# Designing a nanobody against a tetratricopeptide repeat protein

The target is a tetratricopeptide repeat protein from Nostocales, possibly a single domain of it.

Target sequence: MRRIGCYEEALFSYEKAIKIKIDYSMAWFGCGHALRDLKRYHEAIYCYDKCLELQPDFHWVWYTKARYHTLEGNIDLALESLNEAIELIADRYTELAKTEPIFDALREDIRFQKLIPN

Starting nanobody: DVQLVESGGGLVQAGGSLRVSCAASGRTSDISKMGWFRQAPGKEREFVAAIIVSSGSTYYADSVKGRFTISRDSAKNTVYLQMNSLKPEDTAVYYCAARDFGSKGPRFGPDGFDYWGQGTQVTVSS

The two are predicted to dock like this:
């Protein structure tokens, strides 16, 4: 609650940075985080996608997208995003995904089991 | 169990354009990415472009960004590479490749792709 004003101020700053330099991947990433914290998830995903167009090896953004697509019920896009993160740094993201409560919705999917073997 | 067939190669003058195609058949439901590699004489096979099958997101090697465009027709299981502003340095055999979902090899290296076409020759004359 108290933090909503801080997130809106952060969003405004990132929007200004994007107006000055539209190909600034870190500003798109920050915009996505501010929108996520404001619970504007659809807009956050758009910003993350812009970030990934500019920096497609940004493995943390791929993992973040996987989490939010799972929460949104977009199973195919969640698994695609998780696959991309694991392709970039397999040890880190397989370990993170094993215990991530958000991914409990995916654990019965054969594709998730292929990415995260027991 | 996955077959990839390239077409559309040929001879073109520098500055010209060419489009190559790759038709996929067989067990294609587990493919996560399709893409293109190329191999010039005496060189190693190198990444050119790839497309994520489910979302259409694209990747490009730096040497072709802004000149080449990869696209996909999901109804035909076909991937295209539109090559504009061609240079003699683009002369190579172009290979279609596909990567399984969950595959472990290098993301943009030939060892990371599981299925390969026979290749199509692209020759750019000066």
């Amino acid at each position: 609650m108290r933090r909503i004003g801080c997130y809106e101020e952060a969003l405004f700053s990132y929007e200004k940075a994007i107006k000055i330099k539209i190909d600034y991947s870190m500003a798109w990433f920050g915009c996505g985080h501010a929108l996520r914290d404001l619970k504007r998830y659809h807009e956050a995903i758009y910003c993350y996608d812009k970030c990934l167009e500019l920096q497609p090896d940004f493995h943390w953004v791929w993992y973040t997208k996987a989490r939010y697509h799972t929460l949104e019920g977009n199973i195919d896009l969640a698994l695609e995003s998780l696959n991309e993160a694991i392709e970039l740094i397999a040890d880190r993201y397989t370990e993170l995904a094993k215990t991530e409560p958000i991914f409990d919705a995916l654990r019965e999917d054969i594709r998730f089991q292929k990415l995260i073997p027991n | 169990d996955v077959q990839l067939v390239e077409s559309g190669g040929g001879l073109v003058q520098a500055g010209g354009s060419l489009r190559v195609s790759c038709a996929a058949s067989g067990r294609t439901s587990d493919i996560s990415k399709m893409g293109w590699f190329r191999q010039a004489p005496g060189k190693e096979r190198e990444f050119v472009a790839a497309i994520i099958v489910s979302s259409g997101s694209t990747y490009y090697a730096d040497s072709v960004k802004g000149r080449f465009t990869i696209s996909r027709d999901s109804a035909k299981n076909t991937v295209y590479l539109q090559m504009n502003s061609l240079k003699p340095e683009d002369t190579a055999v172009y290979y279609c490749a596909a990567r399984d979902f969950g595959s472990k090899g290098p993301r943009f290296g030939p060892d990371g792709f599981d299925y390969w076409g026979q290749g199509t020759q692209v020759t750019v004359s000066s």

Numbering runs sequentially along each chain, with no antibody scheme. The site is mostly helical and centres on the target's acidic Glu80, Glu84 and Glu87. Binder Ser54 and Ser55 hydrogen-bond to Glu80, while binder Lys33, Arg99 and Arg107 form salt bridges with one or both of the other two. Nearby, binder Phe101 rests against target Leu79, Asn83, Arg111 and Leu115.

Every structure here is predicted, and every verdict on binding comes from scoring those models rather than from measurement. Mutations are always in the binder, and each design is compared with the parent sequence, the best so far.

## Design 1: D30L, S57R

Problem: Neither Asp30 in CDR1 nor Ser57 in CDR2 touches the target consistently. What happens with leucine and arginine in their places?

Solution: The design ranks higher and becomes the parent sequence. Leu30 lies against target Ile110, Arg111 and Lys114. Arg57 pairs with target Asp49 and leans on Trp62, though it comes near the like-charged Lys65. The added contacts probably outweigh two that are lost, from Tyr59 to target Pro56 and from Phe101 to target Lys114. Neither mutation can be credited alone.

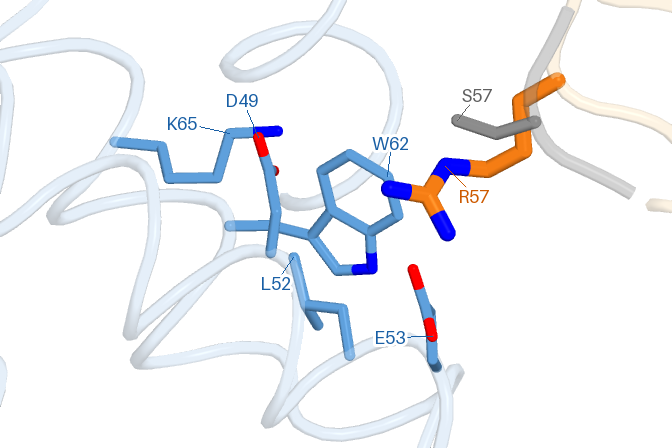
S57R beside target Asp49, Trp62 and Lys65, with the old side chain gray, the new one orange and target residues blue. Only one of the repeated predictions is pictured each time, with dashes for its possible hydrogen bonds; the text goes by what most predictions agree on, which may be fewer bonds.

## Design 2: I52G, R99I, F101W, P110A

Problem: Ile52 in CDR2 packs against target Glu80 and Glu84. In CDR3, Arg99 pairs with target Glu87, Phe101 occupies the Leu79 and Leu115 patch, and Pro110 has no steady contact. How do these four mutations fare?

Solution: They are predicted to impair binding severely. Trp101 still reaches the patch, but Gly52 only grazes Glu80, and Ile99 and Ala110 hold nothing. Losing the Glu87 salt bridge is one plausible cause.

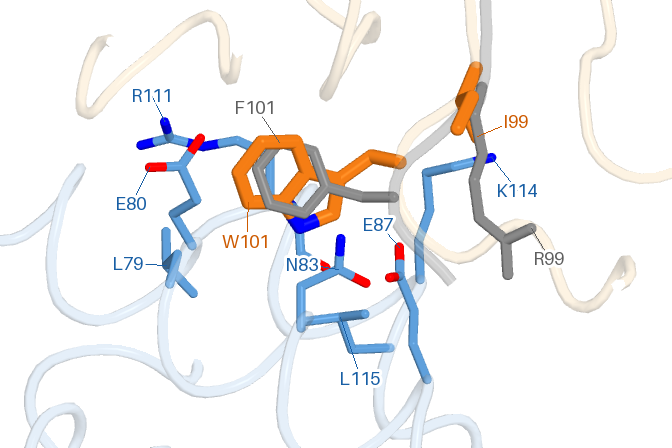
F101W and R99I with target Leu79, Glu87, Arg111 and Leu115.

## Design 3: S55R, D100N, F101Y, G102E

Problem: Ser55 hydrogen-bonds to target Glu80, Asp100 pairs with target Lys114, Phe101 covers its patch, and the Gly102 backbone bonds to target Asn83. What does changing all four do?

Solution: The result is far inferior by the score. Glu102 takes over the Lys114 salt bridge and Arg55 reaches target Leu77. However, Arg55 keeps only the backbone bond to Glu80, Tyr101 loses Leu79, and the Asn83 bond disappears. These losses may add up.

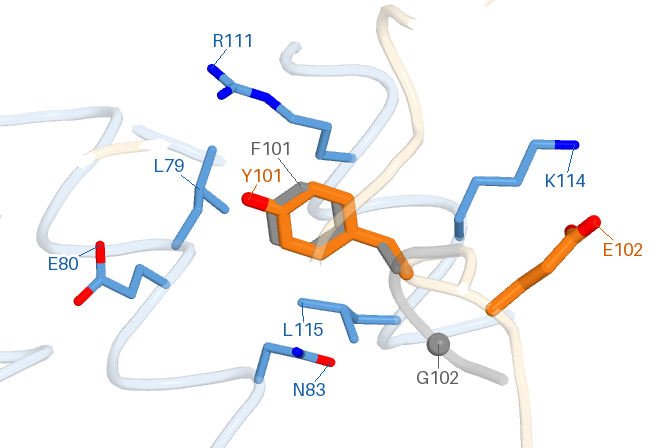
F101Y and G102E with target Leu79, Asn83, Lys114 and Leu115.

## Design 4: S54R, Y59E

Problem: In CDR2, Ser54 hydrogen-bonds to target Glu80, and Tyr59 brushes target Pro56, Trp62 and Glu84. How does adding two opposite charges turn out?

Solution: This design ranks lower. Arg54 gains a salt bridge with target Asp76 and a backbone bond to Glu80, while Glu59 only skims Pro56. A negative charge near an acidic surface may cost more than the new bridge earns.

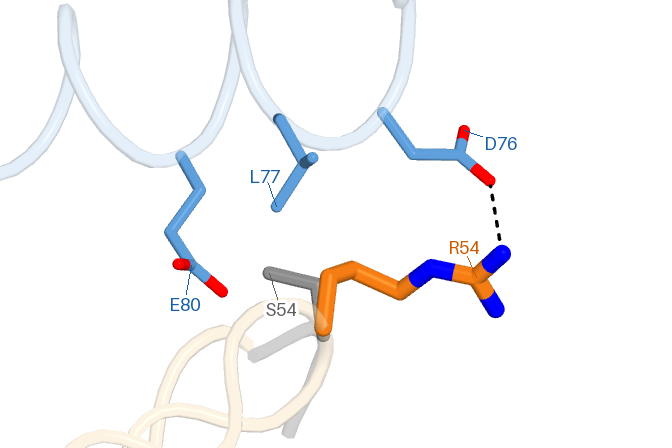
S54R with target Asp76, Leu77 and Glu80.

## Design 5: F101V, R107V

Problem: Phe101 spans target Leu79, Asn83, Arg111 and Leu115. Arg107, also in CDR3, bridges target Glu84 and Glu87 and lies against Leu88. What follows when both become valine?

Solution: The rank falls sharply, and the binder cannot be placed reliably. Valine probably offers too little surface at 101, and it has no charge for the glutamates at 107.

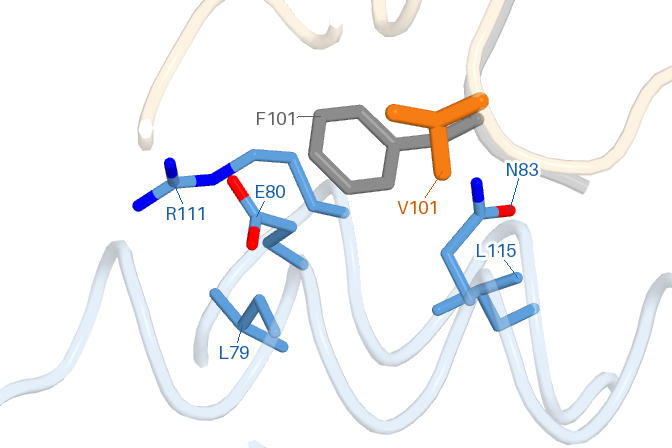
F101V with target Leu79, Asn83, Arg111 and Leu115.

## Design 6: S32Q

Problem: Ser32 in CDR1 makes only glancing contact with target Asn83 and Glu87. What does a longer polar side chain do?

Solution: Glutamine is predicted to impair binding. It hydrogen-bonds to target Glu80 and packs against Asn83, but binder Lys33 and Ile52 lose Glu84, and binder Ser54 loses its Glu80 bond. The larger residue seems to disturb its neighbours, so new contacts need not mean a net gain.

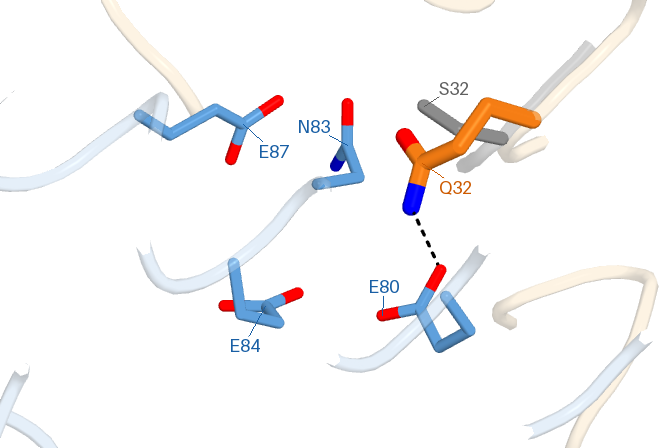
S32Q with target Glu80, Asn83, Glu84 and Glu87.

## Design 7: S54G, R99G

Problem: Ser54 bonds to target Glu80, and Arg99 pairs with target Glu87. What if both side chains are removed?

Solution: The design ranks far lower and yields no dependable complex. Glycine supplies neither interaction and may also loosen both loops.

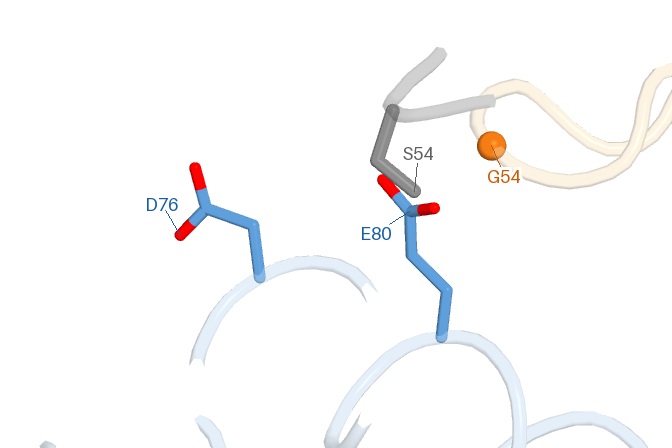
S54G with target Asp76 and Glu80.

## Design 8: S29T, L30F, S32P, R107L

Problem: In CDR1, Ser29 grazes target Arg111, Leu30 lies on target Ile110, Arg111 and Lys114, and Ser32 brushes target Asn83 and Glu87. Arg107 bridges target Glu84 and Glu87. How does this more hydrophobic set compare?

Solution: By the score it is greatly inferior. Phe30 sits on target Asp76 instead, Thr29 and Pro32 contribute little, and binder Ser55 releases Glu80. Leu107 touches Glu87 but cannot form salt bridges. A shifted CDR1 and the missing charge may both contribute.

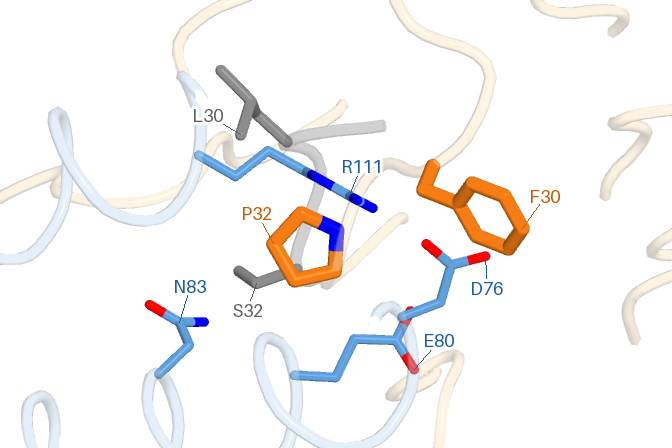
L30F and S32P with target Asp76, Glu80, Asn83 and Arg111, the parent binder laid onto the new pose.

## Design 9: S29G, Y59T, R99E, G102T

Problem: Ser29 and Tyr59 touch the target lightly, Arg99 pairs with target Glu87, and the Gly102 backbone bonds to target Asn83. What is the effect of these mutations, one a charge reversal?

Solution: Predicted binding is badly impaired, with no trustworthy pose. Repulsion between binder Glu99 and target Glu87 is a reasonable suspect, though it is not isolated.

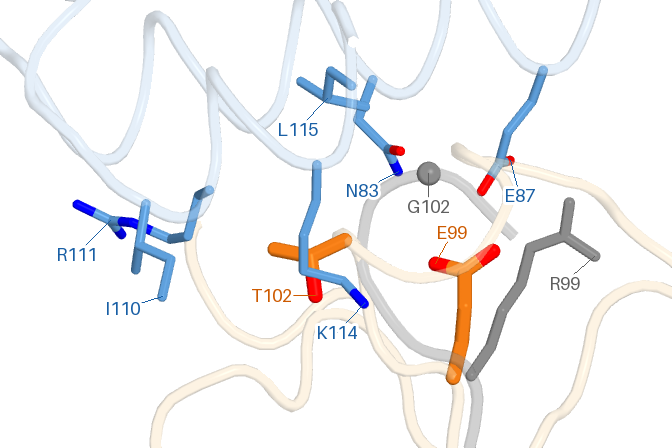
G102T and R99E with target Asn83, Glu87 and Lys114, the variant laid onto the parent's pose.

## Design 10: L30Y, S32H, D100E, R107H

Problem: Leu30 and Asp100 both contact target Lys114, Ser32 skims target Asn83 and Glu87, and Arg107 bridges target Glu84 and Glu87. How do three rings and a longer acid fare?

Solution: They rank much lower, and the model finds no convincing placement. Histidine is shorter than arginine and mostly neutral, so it probably cannot replace the bridges at 107. Extra bulk in CDR1 may also matter.

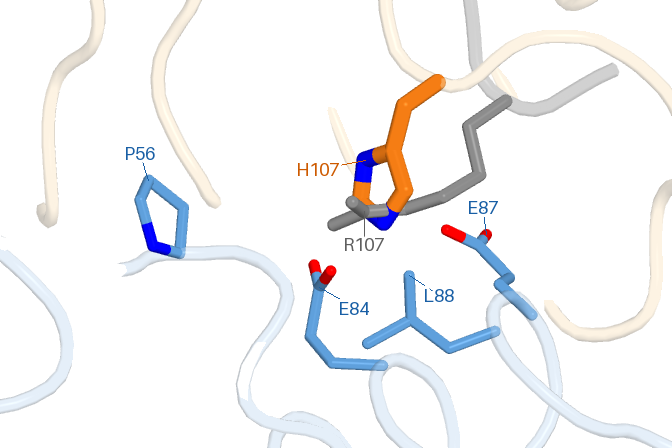
R107H with target Pro56, Glu84, Glu87 and Leu88.

## Design 11: R99A, G112A

Problem: Arg99 packs and pairs with target Glu87, while Gly112 in CDR3 has no lasting contact. What do two alanines do?

Solution: This pair is far inferior by the score and leaves the pose uncertain. Only the mutation at 99 removes a direct contact, making it the likelier cause.

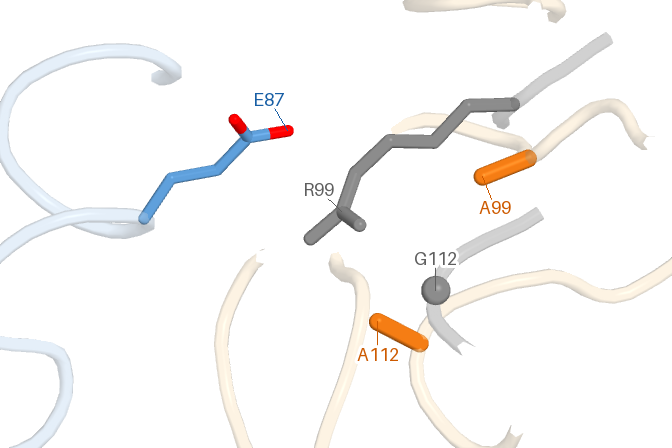
R99A and G112A with target Glu87.

## Design 12: S32N, R107K

Problem: Ser32 lightly touches target Asn83 and Glu87, and Arg107 contacts target Glu84, Glu87 and Leu88. What comes of two conservative mutations?

Solution: The design ranks lower. Lys107 retains only the Glu84 bridge, and Asn32 merely brushes Glu80 and Asn83. Binder Arg57 gains a bridge to Glu80, but Leu30 loses target Lys114 and Ile52 loses Glu84. Arginine's broad charged tip may span two glutamates better than lysine's does.

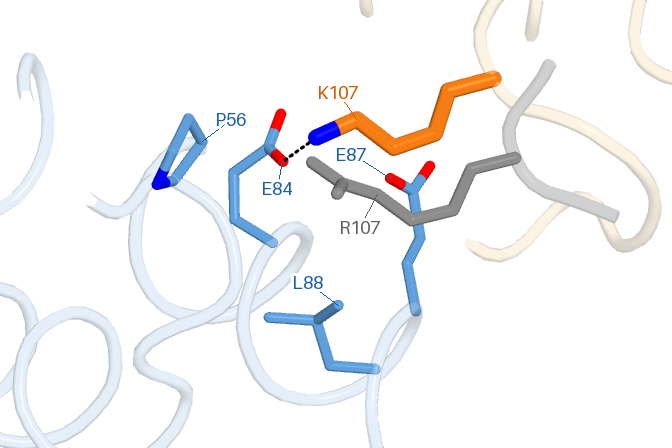
R107K with target Glu84, Glu87 and Leu88.

## Design 13: L30Q, S55I, R99Q, F101Q

Problem: Leu30 and Phe101 pack around target Arg111, Ser55 bonds to target Glu80, and Arg99 pairs with target Glu87. How do three glutamines and an isoleucine perform?

Solution: A large loss of binding is predicted, and no reliable complex emerges. Two nonpolar side chains, a hydroxyl and a charge go at once, so the cause cannot be assigned.

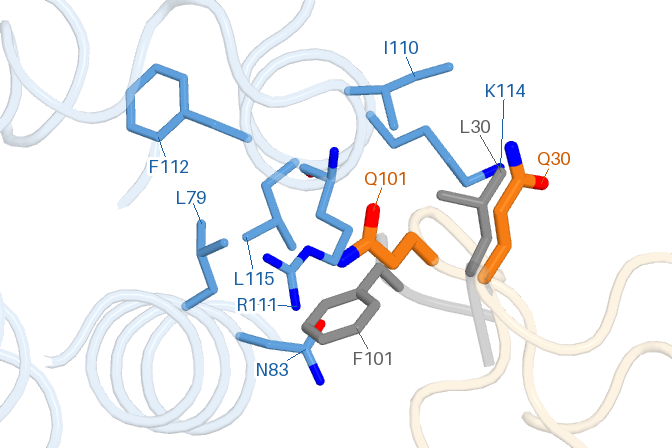
F101Q and L30Q with target Leu79, Ile110, Arg111 and Leu115, the variant laid onto the parent's pose.

## Design 14: K33R, R57I, R99Y, D100I

Problem: Lys33 in CDR1 bridges target Glu84 and Glu87. Arg57, Arg99 and Asp100 pair with target Asp49, Glu87 and Lys114, respectively. What happens when all four change?

Solution: The variant ranks far lower. Arg33 keeps both bridges, Ile57 stays on target Trp62, and Tyr99 packs against Glu87 and bonds to Asn83. Yet the salt bridges from 57, 99 and 100 are gone, and packing apparently does not replace them.

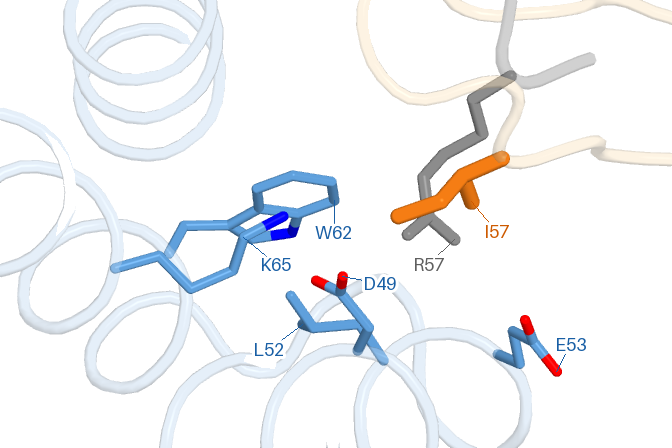
R57I with target Asp49, Trp62 and Lys65.

## Design 15: S54I

Problem: Ser54 hydrogen-bonds to target Glu80. What does a branched nonpolar residue do here?

Solution: Isoleucine is predicted to improve binding, and this design becomes the parent sequence. Ile54 packs against target Asp76, Leu77 and Glu80, while binder Leu30 loses Arg111. Covering Leu77 and the carbon portions of the acidic side chains seems worth more than serine's hydrogen bond.

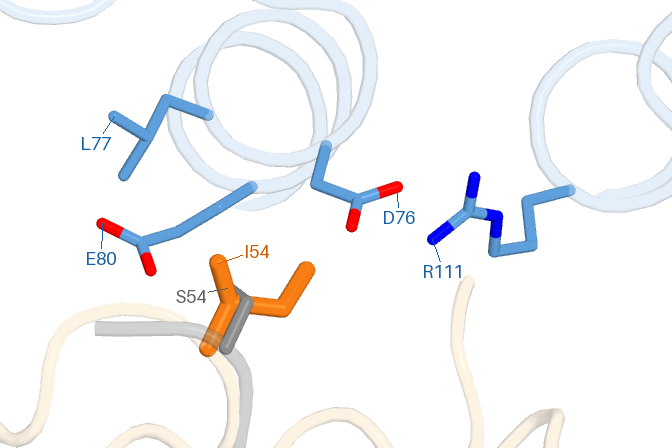
S54I with target Asp76, Leu77 and Glu80.

## Design 16: I52A, P106R, G109P, G112A

Problem: Ile52 packs against target Glu80 and Glu84, while Pro106, Gly109 and Gly112 in CDR3 have no steady contacts. How does this combination compare?

Solution: It is superior by the score, and all four mutations are kept. Ala52 retains Glu80, and Arg106 hydrogen-bonds to the backbone of target Leu88. Binder Ile54, Tyr59 and Arg107 gain hydrogen bonds to target Glu80, Glu84 and Pro56, respectively. Arg57 leaves both Asp49 and the like-charged Lys65, and Gly102 loses its Asn83 bond.

Pro109 and Ala112 make no steady contact but may stiffen the loop. No single mutation can take the credit, although the presence of G112A strengthens the case against R99A in design 11.

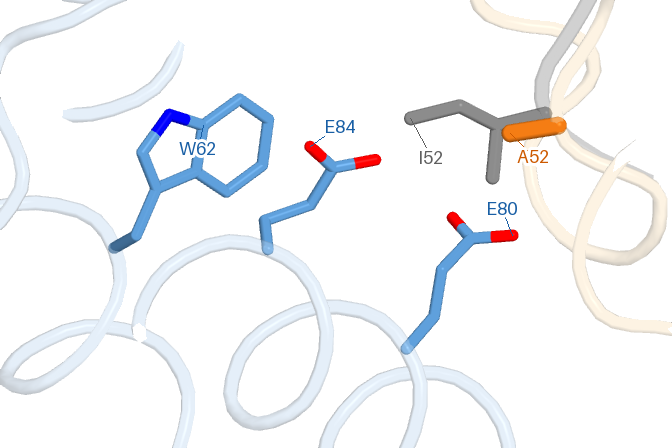
I52A with target Trp62, Glu80 and Glu84.

## The resulting nanobody

Design 16 is the best overall. It ranks far higher than the start, has a confidently predicted interface, and carries D30L, I52A, S54I, S57R, P106R, G109P and G112A.

Final sequence: DVQLVESGGGLVQAGGSLRVSCAASGRTSLISKMGWFRQAPGKEREFVAAIAVISGRTYYADSVKGRFTISRDSAKNTVYLQMNSLKPEDTAVYYCAARDFGSKGRRFPPDAFDYWGQGTQVTVSS

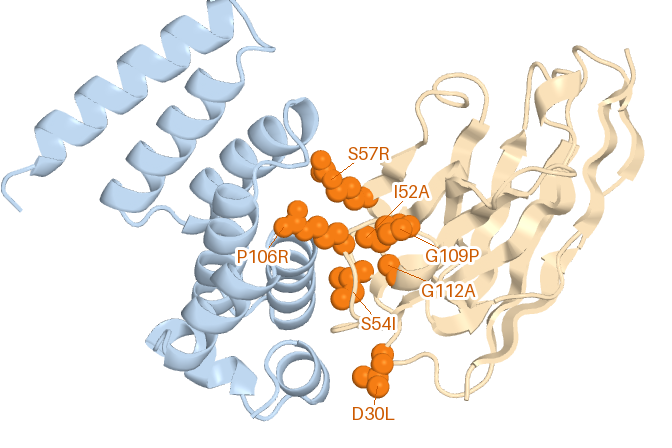
The final complex, with the target pale blue, the binder pale orange and side chains that differ from the start as orange spheres.

## What this target wants from a binder

The predictions favor positive charge facing target Glu84 and Glu87, supplied by binder Lys33, Arg99 and Arg107. They also favor phenylalanine at 101, on the patch around target Leu79 and Leu115. Every design that replaces Arg99, Phe101 or Arg107 ranks lower, though always with other mutations present.

Around target Glu80, the preferred arrangement is a small Ala52, a nonpolar Ile54 reaching target Leu77, and a hydrogen-bonding Ser55. Of these, only the gain from Ile54 is isolated. At the edges, binder Leu30 packs against target Lys114, Arg57 against Leu52 and Trp62, and Tyr59 and Arg106 add hydrogen bonds to Glu84 and the Leu88 backbone.

The models argue against removing or reversing the positive charges, placing acids near the glutamates, and enlarging Ser32. A new contact is expected to help most when it leaves these central interactions in place.